Scientist: How does a binder grip a surface that mixes greasy side chains with charges of both signs? Our target is a DNA-binding MarR family transcriptional regulator from Streptomyces netropsis, and the binder is a nanobody, numbered sequentially along its chain.

The target sequence is: MTTTATTAPANPDNTAVATQPIGYWSTATSKTVLQYIQSAMARLDITQPHWWVINHVNDSDEGLTRDELRVRLGVFVDNGQEMVGRAADGLLARGWLTADATGRLRLTDTGQEARGLIKERVDGLRAEIHEGIPDEEYVIALSVLQRMIRNVEAKAAQA

The starting nanobody is: DVQLVESGGGSVQAGGSLRLSCAASGKSISLLVLGWFRQAPGKEREGVAAGMAVLGKTYYADSVKGRFTVSLDNAENTVYLQMNSLKPEDTALYYCAAIDLESSWLAGLSMLEYWGQGTQVTVSS

Predicted complex (target, then binder):
């Protein structure tokens, strides 16, 4: 029985990475990933607010009013009330949404078909961005960021 | 899998205050957008307020601006709705709901939607 005691040297790259600033990499990741997503969605002639409106309406059995959409989605975008309303109006104009007499929005058959095509491309974007990254590593990365936020918030609350 | 439990409902006189709580489990509220919805008998459900802990952003329906405030407590994993200057028309079943930021920002995912069971608020004249 042969015991192999060969170990990789201590990883000096991990040590160097640990000294790097979180703020730079968080900002760079956000800018790079969001720009990639936004460019891909622009080729589909939609924006993120359009996509979020489509999905929230699709997931609602009874449809959603514009006020319900604004409350759910407005915090995601600058000038959120205007952007969400504009997205809903654009989808109505395209015939992807319809409104009943009470103002509840639902997907049309055309909207459901469009959603399916967009979902296929958007699922591909996620796969591209996550390529070579196990789910466990992704969860760890998000957990670390979340814990840093909580540490800072707890410190600020004690001031 | 996110679970939401509302509490803090009750009866108050007009002009009074109540504080609703929404305790989340299964995921940190830092990864959620949490919203408050309400439905009065015989009326359509309406959005009331929303908050995102990470960016400190809030949104309020016009009918409650200046009277209601959303706040978040990461240590308790809980979202609050402070309701001041209550009016009889605020009487409704109030629901907490959450949207998962992890799913929604990737553009390729349906937003997951989690709902609590609701807590009753009754405002008498």
């Amino acid at each position: 029985m042969t015991t192999t005691a060969t170990t990789a040297p201590a990883n000096p790259d991990n040590t160097a990475v640990a000294t790097q600033p979180i703020g730079y990499w968080s900002t760079a990741t956000s800018k790079t990933v969001l720009q990639y997503i936004q460019s891909a969605m622009a080729r589909l002639d939609i924006t993120q607010p359009h996509w979020w409106v489509i999905n929230h309406v699709n997931d609602s059995d009874e449809g959603l009013t514009r006020d319900e959409l604004r409350v759910r989605l407005g915090v995601f975008v600058d000038n959120g009330q205007e952007m969400v309303g504009r997205a809903a109006d654009g989808l109505l104009a395209r015939g992807w949404l319809t409104a009943d007499a009470t103002g509840r929005l639902r997907l049309t058959d055309t909207g459901q078909e469009a959603r399916g095509l967009i979902k296929e491309r958007v699922d591909g974007l996620r796969a591209e961005i996550h390529e070579g990254i196990p789910d466990e590593e992704y969860v760890i990365a998000l957990s670390v960021l979340q814990r840093m936020i909580r540490n800072v918030e707890a410190k600020a609350a004690q001031a | 899998d996110v679970q939401l439990v509302e509490s803090g409902g009750g009866s108050v006189q007009a002009g009074g205050s109540l504080r609703l709580s929404c305790a989340a489990s299964g995921k940190s509220i830092s990864l959620l957008v949490l919203g408050w919805f309400r439905q009065a008998p015989g009326k359509e459900r309406e959005g009331v307020a929303a908050g995102m802990a990470v960016l400190g952003k809030t949104y309020y329906a016009d009918s409650v601006k200046g009277r209601f405030t959303v706040s978040l407590d990461n240590a308790e994993n809980t979202v609050y709705l402070q309701m001041n200057s209550l009016k009889p028309e605020d009487t409704a079943l109030y629901y907490c709901a959450a949207i998962d930021l992890e799913s929604s920002w990737l553009a390729g995912l349906s937003m997951l939607e989690y709902w609590g069971q609701g807590t009753q608020v009754t405002v008498s004249s």

Colleague: Burying nonpolar surface helps, provided the charges that lose their water find suitable partners. Every structure and outcome here is a computed view of the interface, with no measurement behind it. The starting nanobody has no reliable predicted placement on the target.

Scientist: What does Ser30Phe + Lys57Arg + Ile99Tyr + Leu106Phe do?

Colleague: It is expected to enhance affinity, and becomes the baseline. In CDR1, Phe30 rests on the target's Ile149 and Glu153. In CDR2, Arg57 forms a salt bridge with target Asp78 and hydrogen bonds to the backbone of Val75 and Phe76, a job suited to its broad guanidinium group. In CDR3, Tyr99 lies against target Arg72, while Phe106 meets a largely nonpolar target patch including Ile37, Val122, Leu125 and Ile129. Any of these mutations could contribute.

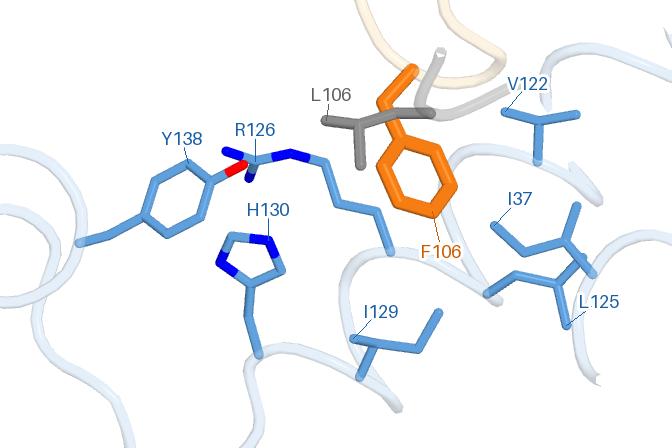
Leu106Phe, with the old side chain gray, the new one orange and target residues blue, including Ile37, Val122, Leu125 and Ile129. In every panel, a dashed line is a polar contact in that particular model; some don't hold up in repeat predictions, and the text doesn't count them.

Scientist: And Val33Gln + Ala50Tyr?

Colleague: Computed binding falls sharply, leaving no dependable pose. In the baseline, Val33 of CDR1 sits against target Val75 and Phe76, and Ala50 of CDR2 against target Val71. A polar amide and a bulky ring may fit these close nonpolar contacts poorly, though either could be responsible.

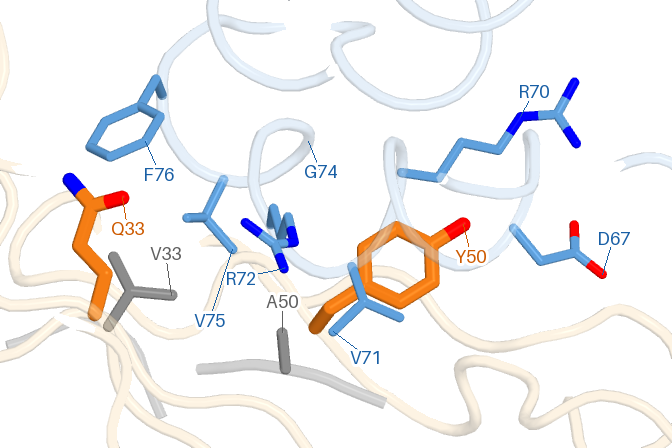
Val33Gln + Ala50Tyr laid onto the earlier pose, near target Val71, Val75 and Phe76.

Scientist: What about Tyr59Phe + Tyr99Gln + Met111Lys?

Colleague: Predicted affinity is about the same, so the baseline stays. Without its hydroxyl, the ring at CDR2 position 59 still covers target Arg70, Val71 and Gln81. Gln99 gives up the contact with target Arg72, and Lys111 only grazes target His56, where methionine leaned on both His56 and Asp59. New hydrogen bonds, from binder Asp62 to target Gln81 and the binder's Ser110 backbone to His56, may compensate.

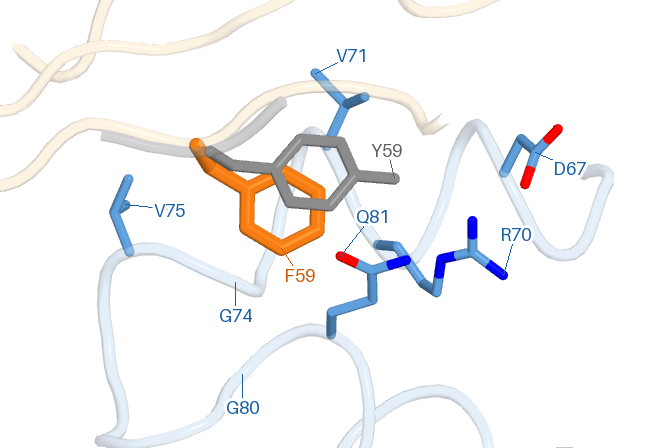
Tyr59Phe beside target Arg70, Val71, Gly74 and Gln81.

Scientist: What happens with Ala107Gly alone, in CDR3?

Colleague: The modelled interaction holds level. Alanine has no lasting target contact, while glycine makes a backbone hydrogen bond to target Trp51. Elsewhere, binder Asp62 gains a hydrogen bond to target Gln81, and binder Asn74 loses one to target Glu153. It looks like an even trade, and is not kept.

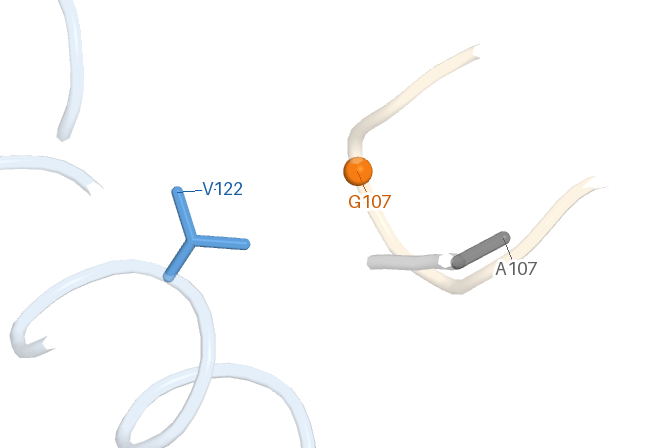
Ala107Gly near target Val122, with the old binder laid onto the new pose.

Scientist: How does Leu31Asn + Leu109Gly fare?

Colleague: Computed binding goes up, and both mutations are carried forward. Leu31 in CDR1 had no stable partner, and asparagine just brushes target Gln146. In CDR3, Leu109 rested on target Asn55, whereas glycine only skims target Asp59. These contacts don't explain the gain. Perhaps removing leucines from polar surroundings helps, or glycine lets the loop settle differently.

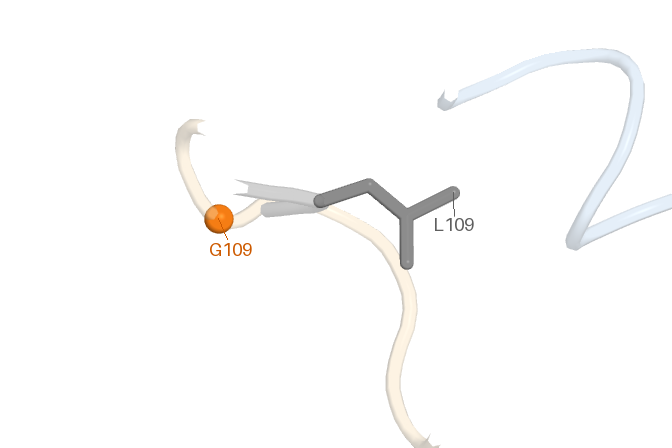
Leu109Gly, with the old binder laid onto the new pose and no target residue close enough to draw.

Scientist: Binder Tyr99 neighbors an arginine. What does Tyr99Glu give?

Colleague: The modelled interaction gets weaker, so tyrosine stays. Glutamate hydrogen bonds to target His56, but forms no salt bridge with target Arg72 and gives up the ring's packing there. An aromatic face can lie along an arginine, whereas a carboxylate needs good geometry to repay the cost of shedding water.

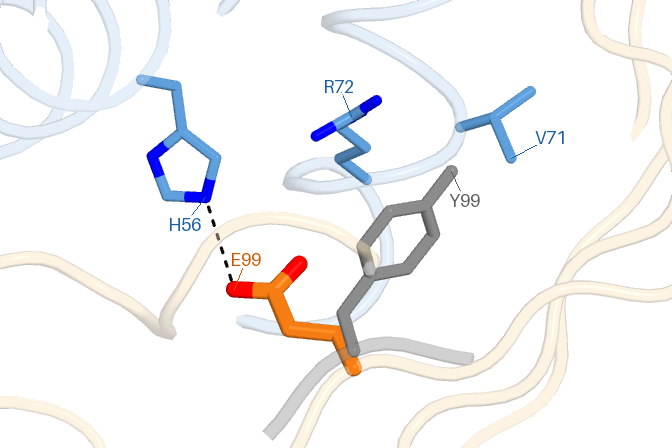
Tyr99Glu with target His56, Val71 and Arg72.

Scientist: And Gly51Ile + Glu113Arg?

Colleague: That pair is expected to reduce affinity and is set aside. CDR2 position 51 makes only glancing contact with target Val75 either way. In CDR3, Glu113 has a salt bridge to target Arg72, while Arg113 finds no partner. Binder Leu101 also loses target Phe76. Charge reversal is the likelier cause, although it is not isolated.

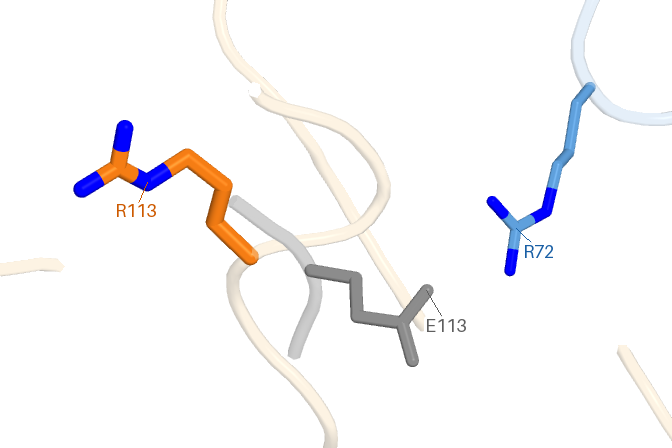
Glu113Arg and target Arg72.

Scientist: What comes of Leu101Tyr + Ala107Gly, both in CDR3?

Colleague: The modelled interaction gets stronger, giving a new baseline. Tyr101 lies against target Phe76 as leucine did, now pairing ring with ring. Position 107 loses a faint contact with target Asn55, and binder Tyr59 gains a hydrogen bond to target Gln81. Since Ala107Gly alone was neutral on an earlier baseline, tyrosine is the more plausible contributor.

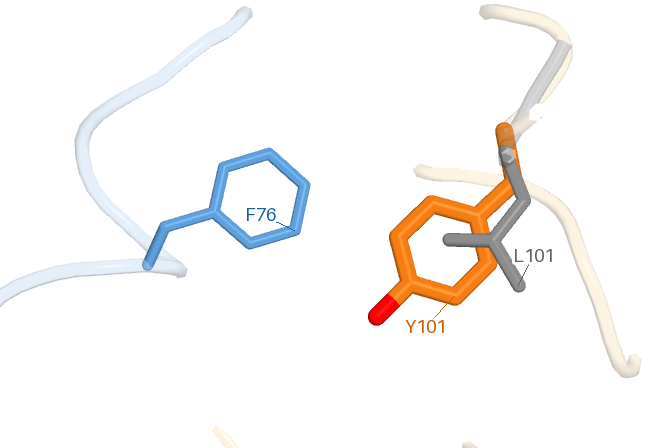
Leu101Tyr beside target Phe76.

Scientist: What about Phe30Glu + Thr58Ile + Tyr99Ile?

Colleague: Computed binding drops steeply, and the pose becomes uncertain. The baseline's Phe30 spreads across target Gln146, Ile149, Arg150 and Glu153, where glutamate would offer less nonpolar surface and bring acids together. Ile99 removes the ring from target Arg72. Thr58, in CDR2, only grazes target Gly74 and Val75. The damage cannot be assigned to one mutation, and none is kept.

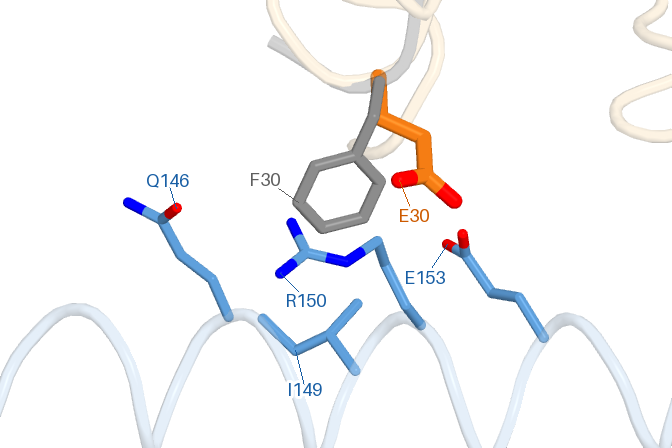
Phe30Glu laid onto the earlier pose, with target Gln146, Ile149, Arg150 and Glu153.

Scientist: What does the charge reversal Glu102Lys do in CDR3?

Colleague: It is expected to enhance affinity, and joins the baseline. Neither side chain holds a target contact, so the effect seems indirect, perhaps through loop shape or overall charge. Binder Phe106 now meets target Trp52 and Phe76, and the binder's Gly108 backbone hydrogen bonds to target Asp59. Meanwhile, binder Trp105 leaves target Ile37 and Met41, and binder Phe30 loses target Glu153.

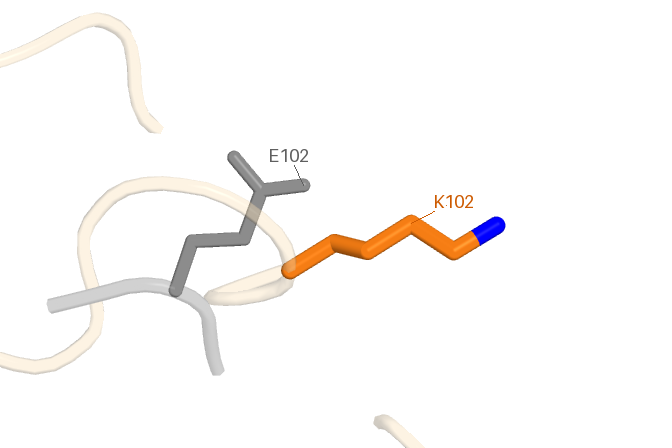
Glu102Lys, with no target residue near enough to be drawn.

Scientist: And Ser28Phe + Arg57Glu + Thr58Ile + Gly108Leu?

Colleague: The modelled interaction gets much weaker, with no trustworthy pose, so the baseline stands. Glu57 cannot donate arginine's hydrogen bonds to the target backbone at Val75 and Val77, and would face target Asp78 with a like charge. Leu108 adds bulk where the binder's backbone approaches target Asp59. Binder Ser28 and Thr58 have little or no contact to lose, but their mutations cannot be cleared.

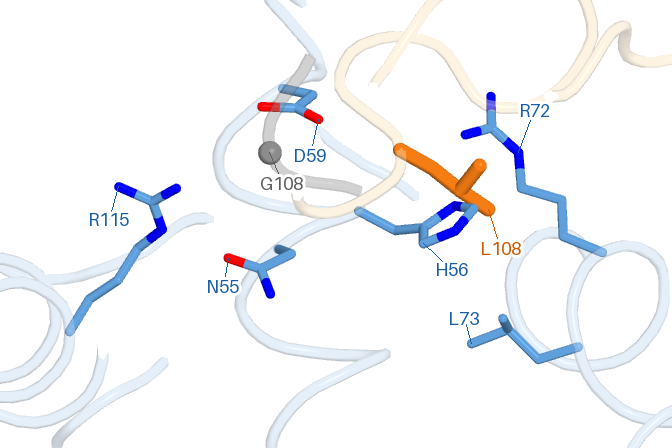
Gly108Leu laid onto the earlier pose, near target Asn55, His56, Asp59 and Arg72.

Scientist: How about Leu34Val + Met52Leu + Ser104Lys?

Colleague: Computed binding goes up, and this becomes the baseline. In CDR2, Leu52 keeps methionine's contacts with target Val75 and Phe76, using a less flexible side chain. Binder Leu55 now reaches Phe76 too, and binder Arg57 leans on target Val77, though Gly108 loses its hydrogen bond. Binder positions 34 and 104 have no lasting contact before or after. A snugger CDR2 is one possible explanation.

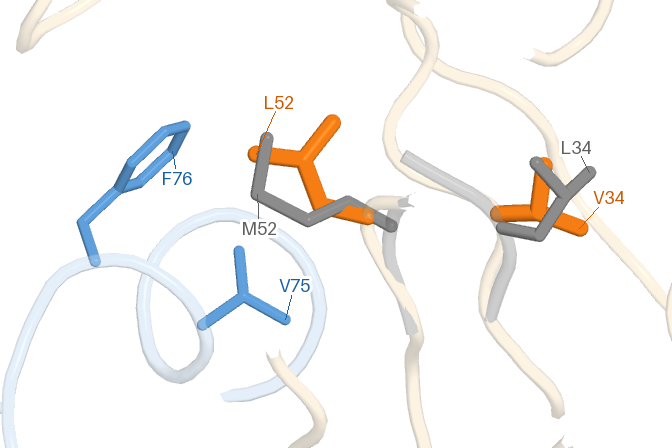
Met52Leu and Leu34Val, with target Val75 and Phe76.

Scientist: What does Gly107Leu change?

Colleague: Predicted affinity is essentially unchanged, so glycine stays. Glycine only brushes target Asn55, while leucine nestles against target Trp52 and Phe76, and binder Phe106 picks up target Trp51. The extra packing may be offset by a cost in loop conformation. More contact need not mean a better design.

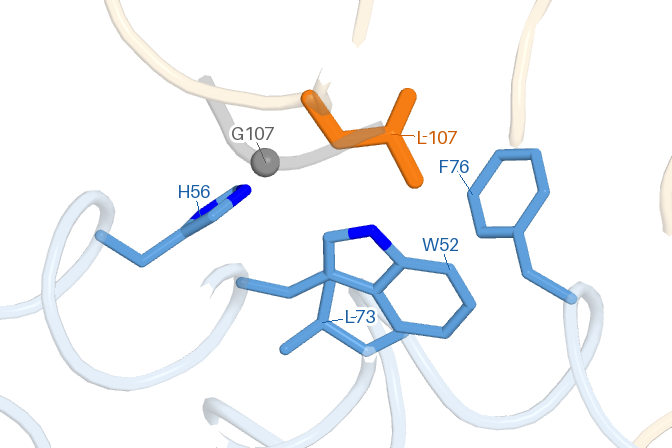
Gly107Leu among target Trp52, His56, Leu73 and Phe76.

Scientist: And Phe30Leu + Thr58Ile?

Colleague: This variant is expected to reduce affinity greatly, and is dropped. Phe30 spans target Ile149, Arg150 and Glu153, but leucine reaches only Arg150. Position 58 skims target Val75 either way, while binder Leu55 and Asp62 lose target Phe76 and Gln81, respectively. The missing ring is a reasonable suspect, yet every variant containing Thr58Ile fares badly, so it may matter too.

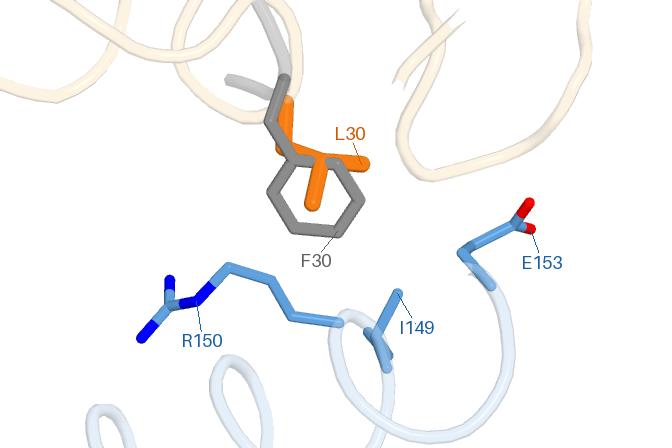
Phe30Leu with target Ile149, Arg150 and Glu153.

Scientist: What about Tyr99Asp?

Colleague: Computed binding goes down a long way, and tyrosine is retained. Aspartate hardly reaches target Arg72. The binder's framework contacts shift as well: Gly47 loses its backbone hydrogen bond to target Asp67, and Asp62 leaves target Gln81, while Glu44 gains a salt bridge to target Arg104. With glutamate also unfavorable and glutamine tolerated alongside other mutations, negative charge here may cost something beyond the lost ring.

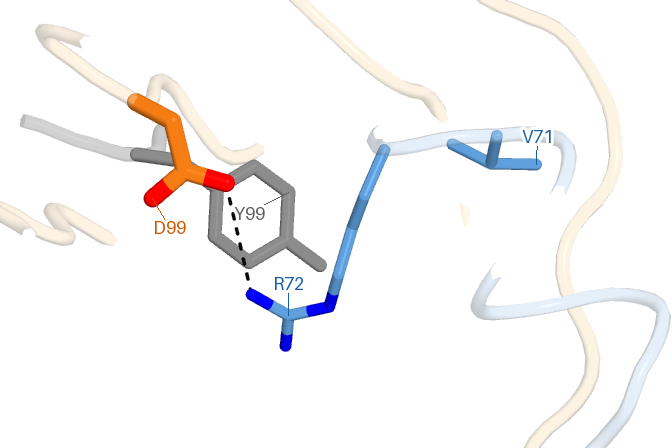
Tyr99Asp next to target Val71 and Arg72.

Scientist: Which design comes out best overall?

Colleague: The baseline that gained Leu34Val + Met52Leu + Ser104Lys. Its predicted binding is far stronger than the start's, with a confidently modelled interface.

Its sequence is: DVQLVESGGGSVQAGGSLRLSCAASGKSIFNLVVGWFRQAPGKEREGVAAGLAVLGRTYYADSVKGRFTVSLDNAENTVYLQMNSLKPEDTALYYCAAYDYKSKWFGGGSMLEYWGQGTQVTVSS

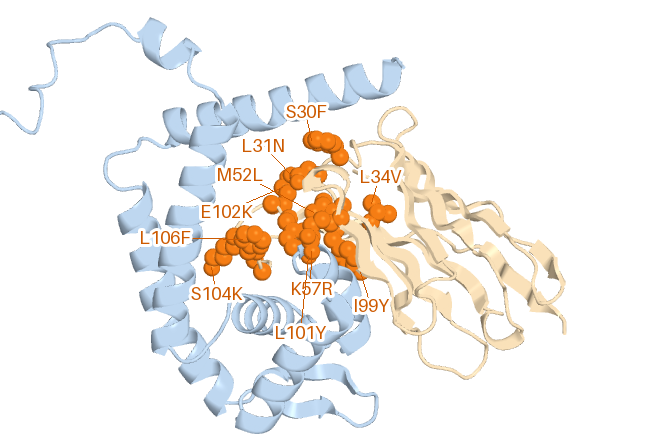
The final complex, target pale blue and binder pale orange, with side chains that differ from the start as orange spheres.

Scientist: So what does this target want from a binder?

Colleague: The predictions favor nonpolar cover for target Val75 and Phe76, supplied by binder Val33, Leu52 and Leu55, with aromatic Tyr101 and Phe106 also on Phe76. Target Val71 takes the small Ala50 and framework Phe37. Binder rings suit positions 30, against target Ile149 and Arg150; 59, across target Arg70 to Gln81; and 99, against target Arg72.

They also favor well-placed charges: binder Arg57 at target Asp78 and the nearby backbone, binder Glu113 at target Arg72, and framework Arg45 at target Glu68. Lysine is preferred to glutamate at binder position 102.

The clearest thing to avoid is an acid at binder position 99. On evidence from combined mutations, the predictions also discourage reversing the charges at 57 or 113, losing the ring at 30, putting polarity at 33 or bulk at 50 or 108, and placing isoleucine at 58.